Antibody Fv variants against a bacterial CoA-binding domain-containing protein

Target, whose residues carry no prefix: MSANTNTIAPLLQNLRTIAVVGLSPKTHRISHEVASYMQQQGYRIIPINPLAREVLGEKAYPSLLAAAQHEKIELVNCFRNSPDIPPVVDEAIAIGAKAVWMQLGISHPEAAAKANAAGLQVVEDRCIMVEHGRLLTRGML

Starting Fv, with heavy (H:) and light (L:) chains each numbered sequentially: VH: QVQLQESGPGLVKPSQTLSLTCSFSGFSISTPGLLTGWIRQPSGKGLEWLAYISARGWTKYNPSLKSRLTISKDTSKNQVSLKITSVTAADTAVYFCARYIGLSTDYWGQGTLVTVSS VL: DIQMTQSTSSLSASVGDRVTITCRASQRVYGLLAWYQQKPGKAVKLLIYYADILQSGVPSRFSGSGSGTDYTLTISSLQQEDFATYFCQQSYGTPYTFGQGTKLEIK

Structure prediction before any mutation:
Amino acid sequence: MSANTNTIAPLLQNLRTIAVVGLSPKTHRISHEVASYMQQQGYRIIPINPLAREVLGEKAYPSLLAAAQHEKIELVNCFRNSPDIPPVVDEAIAIGAKAVWMQLGISHPEAAAKANAAGLQVVEDRCIMVEHGRLLTRGML
Amino acid sequence: QVQLQESGPGLVKPSQTLSLTCSFSGFSISTPGLLTGWIRQPSGKGLEWLAYISARGWTKYNPSLKSRLTISKDTSKNQVSLKITSVTAADTAVYFCARYIGLSTDYWGQGTLVTVSS
Amino acid sequence: DIQMTQSTSSLSASVGDRVTITCRASQRVYGLLAWYQQKPGKAVKLLIYYADILQSGVPSRFSGSGSGTDYTLTISSLQQEDFATYFCQQSYGTPYTFGQGTKLEIK
């Protein structure tokens, strides 16, 4: 289900700390491009990647649960394939995140419904960089 | 109101360093969300993106030229500068400074021609 | 790198004509595509961003469309001031890359 400006704008206006699940340390990968853009725009990026120690100058954590021991995570941005989304949503609920954002090509209706029922906002099949850019050019940020 | 003005040497000898400065008016290069940078156009050729720098000082470079490029800013003068080391005739181009918002270039300078010739 | 191809390097047209200029990306760019107008001696002007959004101050005869890898710029009724070179650009991934340009000339 596609979110609209009225549901996406408050997320990007009000949430600042983004954990990026599946953030690649390789600078040419789309997860790195997207996270770098959001960092340049003033969001705090918390890399979630069990194979990395640091990405974009930030300490990387092996899981959302590990990161939440040290960081207050408000939005979970996910680059995992759709079948891997349910564990990410479970952890996002457990750490008290306010939103889960599934990137382009990633959708899981059952996990999204679970997140919504727990009070989280959910965005599916959207690029956070693209949506941020649209709002920025409209003067909404 | 928004204006971007390039300043450059006009002529540079091969192997030297090309230095360019862009002066901005009508906005601050420190405005959150804005990126500023450089694009060039060699004679009879297409446009080539070179680099940008963010309000917070983060940089990105075209990988094909990365080892020769340095972009920097001077917020007190509201200026952005580009250096290209070890220039050759292939660096002869019109150089444009540019402002980015939402991943598009909403303002360009008029461009300044730099010729690399002995 | 993402390559942007404008298959037509030059078009001849008359005032009042409808003109369409095309641009193809070597991979999907998800609507992160802009169109620019370049005239000799003038600053390059942004016309369209995000594939189909008209920049403030640009006449409504300009429009953009497309998705995936295929994008178009349309000028519905050419005016004398529209004779220029037009470039597309993707901003999905760095390096940001441009099409080679399409020069629109008086017939």

All structures and effects here come from comparing computed predictions of the interface, and none is measured.

1. The first variant applies H:P32R/H:L35S to the starting design, the initial reference. In CDR-H1, the proline has no consistent target contact and the leucine only grazes Q40. By the model, binding is about as likely as before, and the reference stays. The arginine lies near the like-charged R16, the serine finds no partner, and the backbone hydrogen bond between H:G33 and Q41 is lost. These changes look unfavorable, so the contacts do not explain the even result.

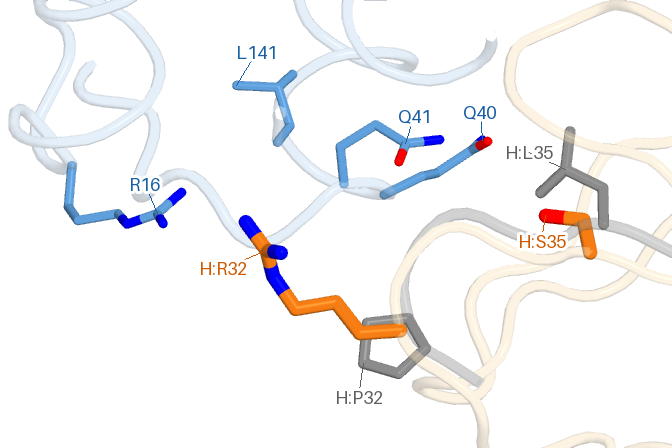
H:P32R/H:L35S with target R16, Q40, Q41 and L141, showing old side chains in gray, new ones in orange and target residues in blue. Here and below, any dashes link polar atoms that lie close in one sampled model; the text goes by what most predictions agree on, which may be fewer bonds.

2. H:W58G/L:Y92F changes a CDR-H2 tryptophan lying against Q39 and Q40 and a CDR-L3 tyrosine resting on I30. The model rates this variant more likely to bind, and it becomes the reference. L:F92 reaches both I30 and L104, and L:T94 settles against E33. H:G58 only skims Q40, H:Y52 stops packing there, and the H:G33 bond to Q41 goes. Phenylalanine may suit its two aliphatic partners in this setting, but neither edit can be credited alone.

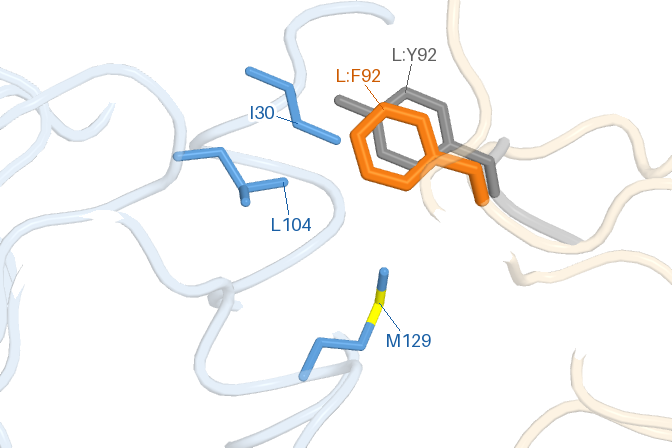
L:Y92F with target I30, L104 and M129.

3. H:S54M/H:R56N alters two CDR-H2 residues: the serine packs against Q40 and hydrogen-bonds to it, and the arginine lies on G42. Binding becomes far less likely in the model, and the pair is dropped. The complex is too uncertain for new contacts to be read. Methionine may be too long for the space beside Q40, or asparagine too short to cover G42.

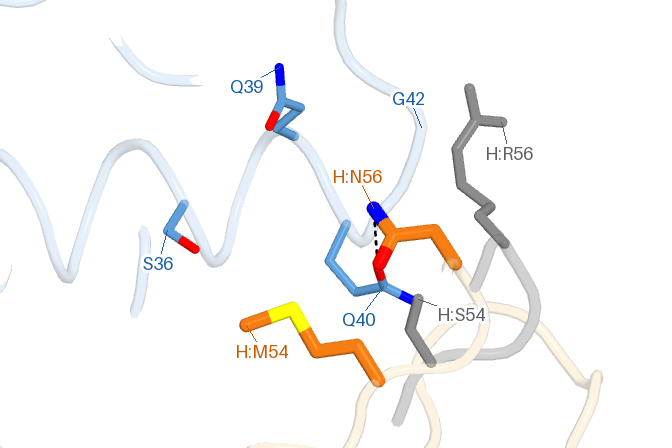
H:S54M/H:R56N with target S36, Q39, Q40 and G42.

4. H:L103I/L:Y30W replaces the CDR-H3 leucine that sits against Y37 and M129 and the CDR-L1 tyrosine that meets L104. This variant is far less likely to bind, by the model, so the reference holds. Both new residues keep the same partners, while L:Y50 loses its hydrogen bond to the R134 backbone. The branching of isoleucine or the bulk of tryptophan may shift the fit, though the contacts hardly account for so large a drop.

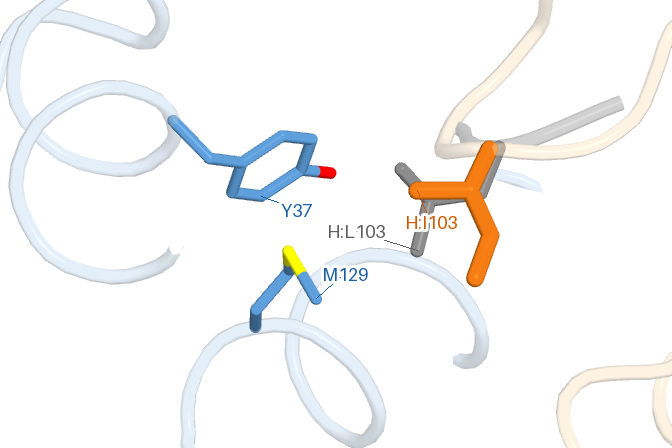
H:L103I with target Y37 and M129.

5. H:G58S/L:F92Y puts hydroxyl-bearing side chains in place of the glycine skimming Q40 and the phenylalanine on I30 and L104. The model finds binding less likely, and the variant is set aside. H:S58 still only brushes Q40, and L:Y92 keeps I30 alone. H:S54 no longer packs against Q40, nor L:T94 against E33, although H:G33 regains its bond to Q41. Looser packing is a plausible cause, and either edit could be responsible.

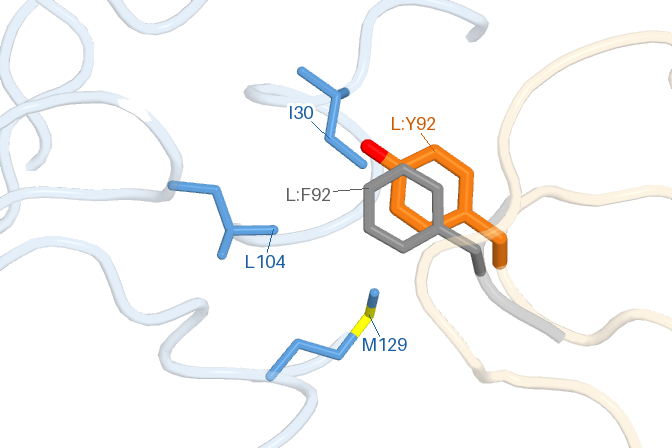
L:F92Y with target I30, L104 and M129.

6. H:A55F enlarges a CDR-H2 alanine that has no lasting contact with the target. The result is more likely to bind, by the model, and is carried forward. The new ring lies against Q41, and the H:G33 backbone bond to that residue returns. Phenylalanine probably spans a gap that alanine cannot, offering a flat face to the glutamine side chain.

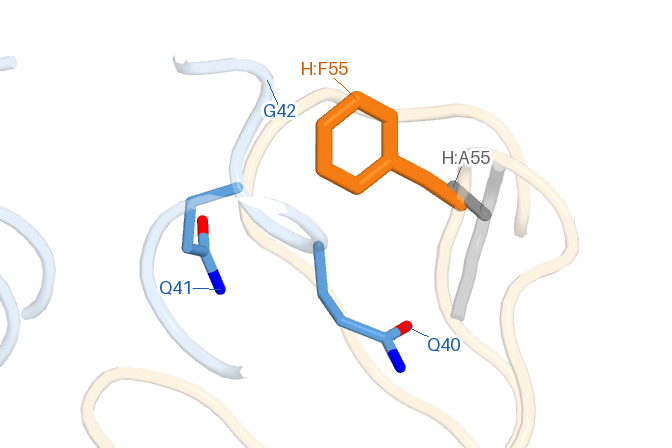
H:A55F with target Q40, Q41 and G42.

7. H:G58Y places an aromatic ring where glycine scarcely reaches Q40. The predicted likelihood of binding is essentially unchanged, and glycine stays. The tyrosine packs against Q40 while H:S54 ceases to, which suggests that one contact is simply traded for another.

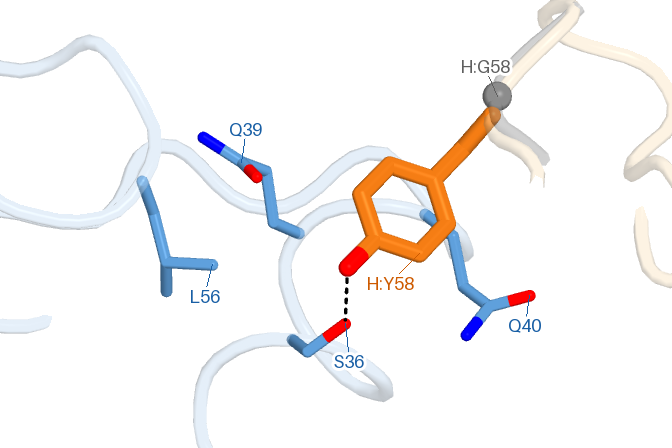
H:G58Y with target S36, Q39, Q40 and L56.

8. L:G93M gives a side chain to a CDR-L3 position in only marginal contact with E33. By the model, this variant is more likely to bind, and it takes over as the reference. The methionine lies across target H28, I30 and E33. Its flexible, largely nonpolar chain probably fills space that glycine leaves empty, adapting to a surface of mixed polarity.

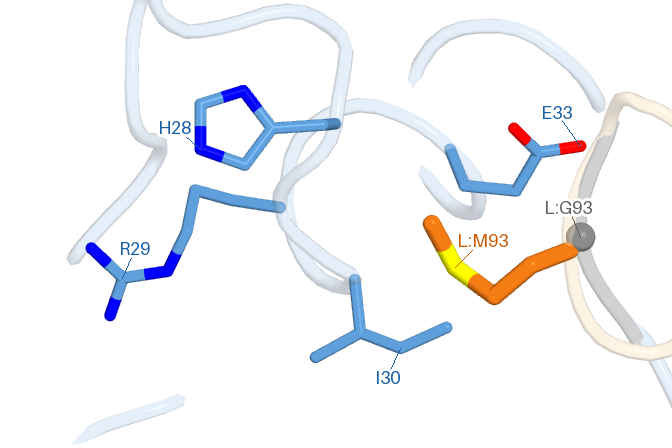
L:G93M with target H28, R29, I30 and E33.

9. L:L32V/L:F92Y shortens the CDR-L1 leucine on V130 and adds a hydroxyl to the phenylalanine, which at this stage rests only on I30. The model judges binding more likely, and both edits are kept. L:V32 holds on to V130, while L:Y92 spreads over I30, L104, M129 and V130. In variant 5, tyrosine here reaches only I30, so its fit appears to depend on its neighbors. The smaller valine may make room for the ring, though the background also differs elsewhere, including at L:M93.

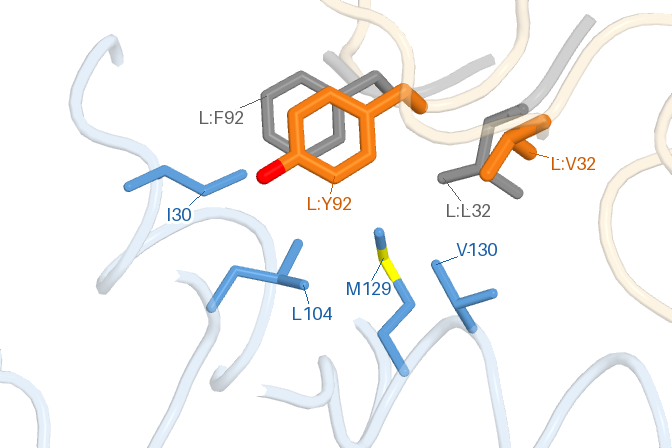
L:L32V/L:F92Y with target I30, L104, M129 and V130.

10. H:L35S/H:S104L exchanges a CDR-H1 leucine that brushes Q41 and a CDR-H3 serine with no regular partner. The variant is about as likely to bind as the reference, by the model, and is not adopted. H:S35 makes no stable contact, and H:L104 meets T137. That packing may add little because H:I101 and L:Y49 already cover T137, or the two edits may offset each other.

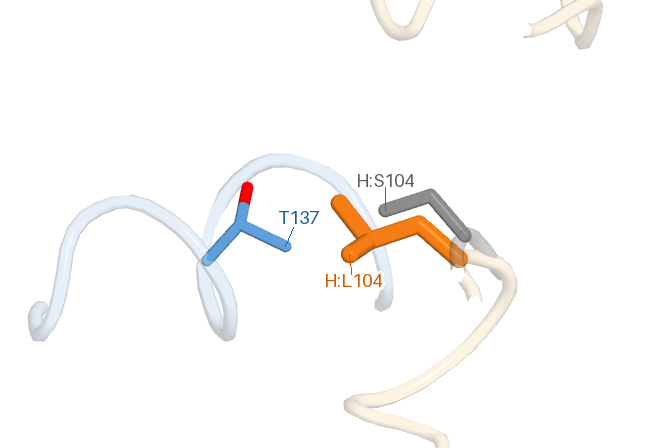
H:S104L with target T137.

11. L:Y30D/L:I53K puts charges in place of the tyrosine on L104 and a CDR-L2 isoleucine at the edge of R134. Modelled chances of binding stay level, leaving the reference in place. The aspartate still meets L104, and the lysine only grazes R134. L:Y92 loses L104, and both H:I101 and L:Y49 lose T137, so these particular contacts may contribute little.

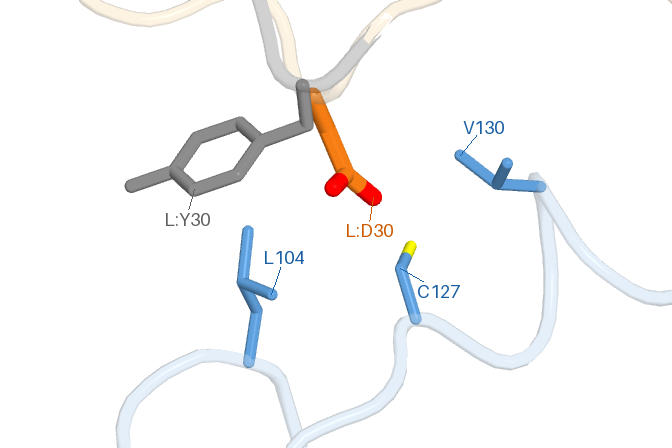
L:Y30D with target L104, C127 and V130.

12. L:V32A/L:Y92R changes the valine on V130 and the tyrosine covering I30, L104, M129 and V130. The pair makes binding less likely, by the model, and is discarded. Alanine hardly reaches V130 and arginine retains only I30, although L:Y50 picks up contact with V130. The likely cost is poorer coverage of a hydrophobic patch, with a charge in place of a ring, but the share of each edit is unknown.

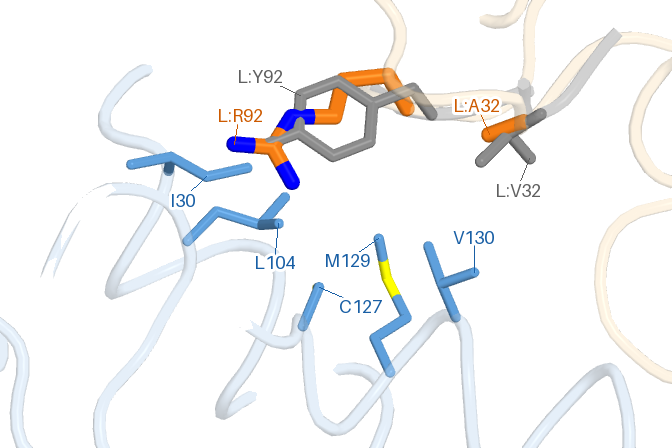
L:V32A/L:Y92R with target I30, L104, C127, M129 and V130.

13. H:S54G removes the small side chain that rests against Q40. The model sees no real change in the likelihood of binding, and serine is retained. Glycine makes no persistent contact, which implies that the serine's packing is dispensable in this reference.

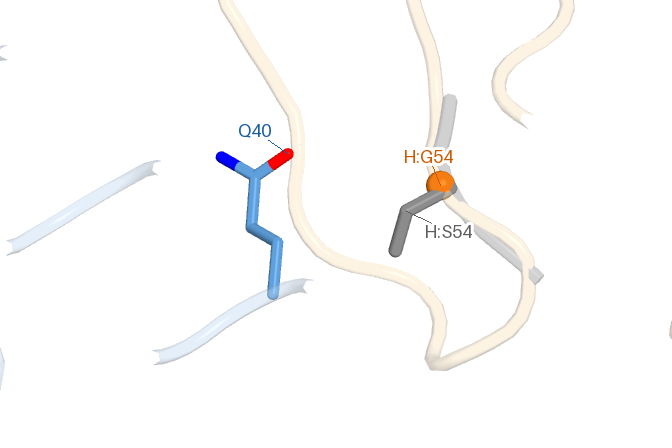
H:S54G with target Q40.

14. H:T59A trims a CDR-H2 threonine that has only a glancing contact with Q40. Binding is predicted to be about equally likely, so the reference stands. Alanine is just as marginal at Q40, while L:Y50 gains V130 and L:Y92 loses M129. The position seems too peripheral for this edit to matter.

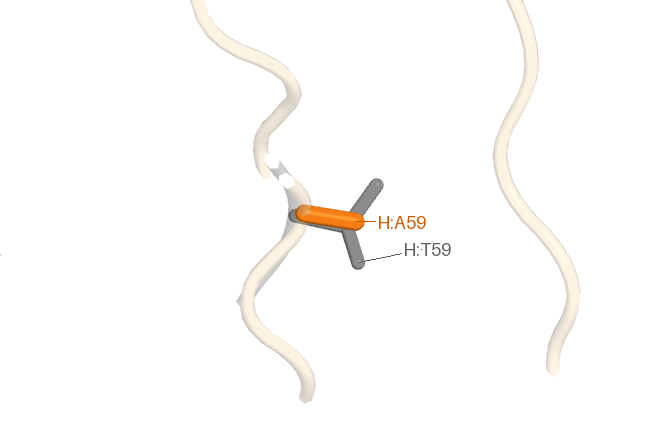
H:T59A, with no target residue near enough to be drawn.

15. H:S54T adds a methyl group to the serine lying against Q40. By the model, the variant is neither clearly more nor less likely to bind, and it is not taken up. Threonine keeps the packing and forms a hydrogen bond to Q40, while L:Y92 loses M129. The bond may do little more than replace one to water, consistent with the tolerance for glycine here.

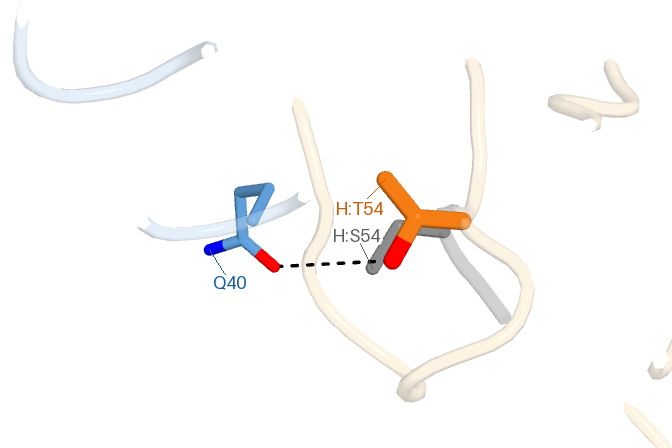
H:S54T with target Q40.

16. L:V32Y swaps the valine against V130 for a large aromatic residue. The model makes this variant far less likely to bind, and valine stays. The tyrosine still meets V130, and L:Y50 gains a hydrogen bond to the G133 backbone, but L:M93 loses target H28. These modest changes leave the size of the drop unexplained. The ring may crowd the space next to CDR-L3 and disturb how that loop sits.

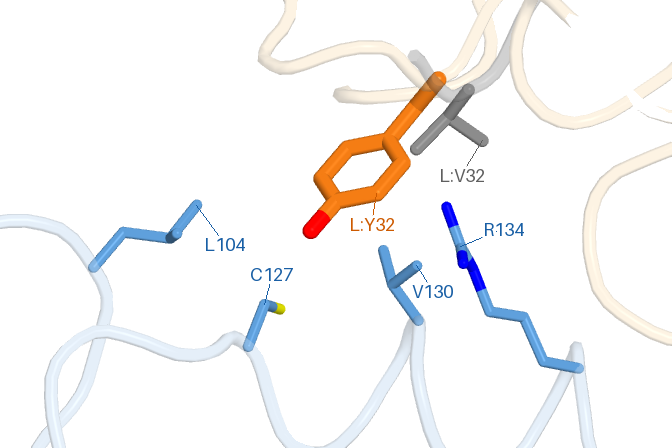
L:V32Y with target L104, C127, V130 and R134.

The best design overall is variant 9, which the model rates far more likely to bind than the start, with a confidently predicted interface. It carries H:A55F/H:W58G/L:L32V/L:G93M, with L:Y92 back at its starting identity.

Final Fv: VH: QVQLQESGPGLVKPSQTLSLTCSFSGFSISTPGLLTGWIRQPSGKGLEWLAYISFRGGTKYNPSLKSRLTISKDTSKNQVSLKITSVTAADTAVYFCARYIGLSTDYWGQGTLVTVSS VL: DIQMTQSTSSLSASVGDRVTITCRASQRVYGVLAWYQQKPGKAVKLLIYYADILQSGVPSRFSGSGSGTDYTLTISSLQQEDFATYFCQQSYMTPYTFGQGTKLEIK

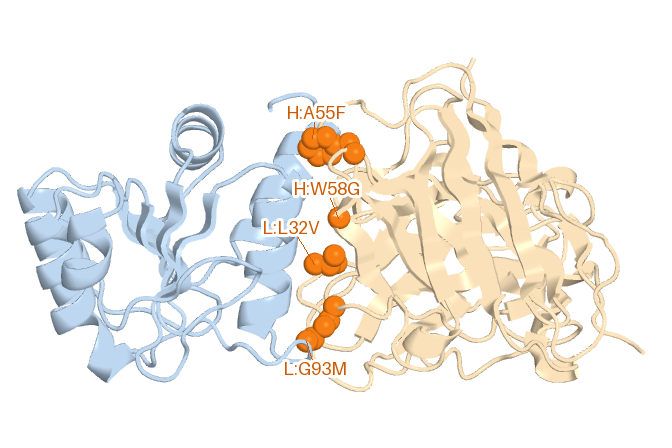
The whole final complex, with the target in pale blue, the binder in pale orange and side chains that differ from the start as orange spheres.

The predictions favor a binder that covers the target's hydrophobic I30, L104, M129 and V130 without crowding them. That means an aromatic residue such as L:Y92 paired with a compact aliphatic one, L:V32, and a long, flexible L:M93 extending over target H28, R29, I30 and E33. On the heavy chain, they favor a ring, H:F55, against Q41. L:M93 and H:F55 have the clearest support, since each improves the prediction as a single edit.

Around these, H:L103 meets Y37 and M129, H:I101 meets L136 and T137, and H:R56 covers G42. L:Y50 lies along G133 and R134 and hydrogen-bonds to the R134 backbone. The acidic E33 takes a salt bridge from H:K60 and hydrogen bonds from L:T94. None of these binder positions is varied alone, so keeping them is a cautious default. There is more freedom at H:54, which accepts glycine, serine or threonine, at H:58, which accepts glycine or tyrosine, and at H:59, which accepts threonine or alanine.

The predictions most directly disfavor a bulky ring at L:32. They also weigh heavily against H:S54M/H:R56N and H:L103I/L:Y30W, and plainly against L:V32A/L:Y92R and, in its earlier background, H:G58S/L:F92Y, each judged only as a pair. Variants that add contacts at Q40 or T137 bring no predicted gain.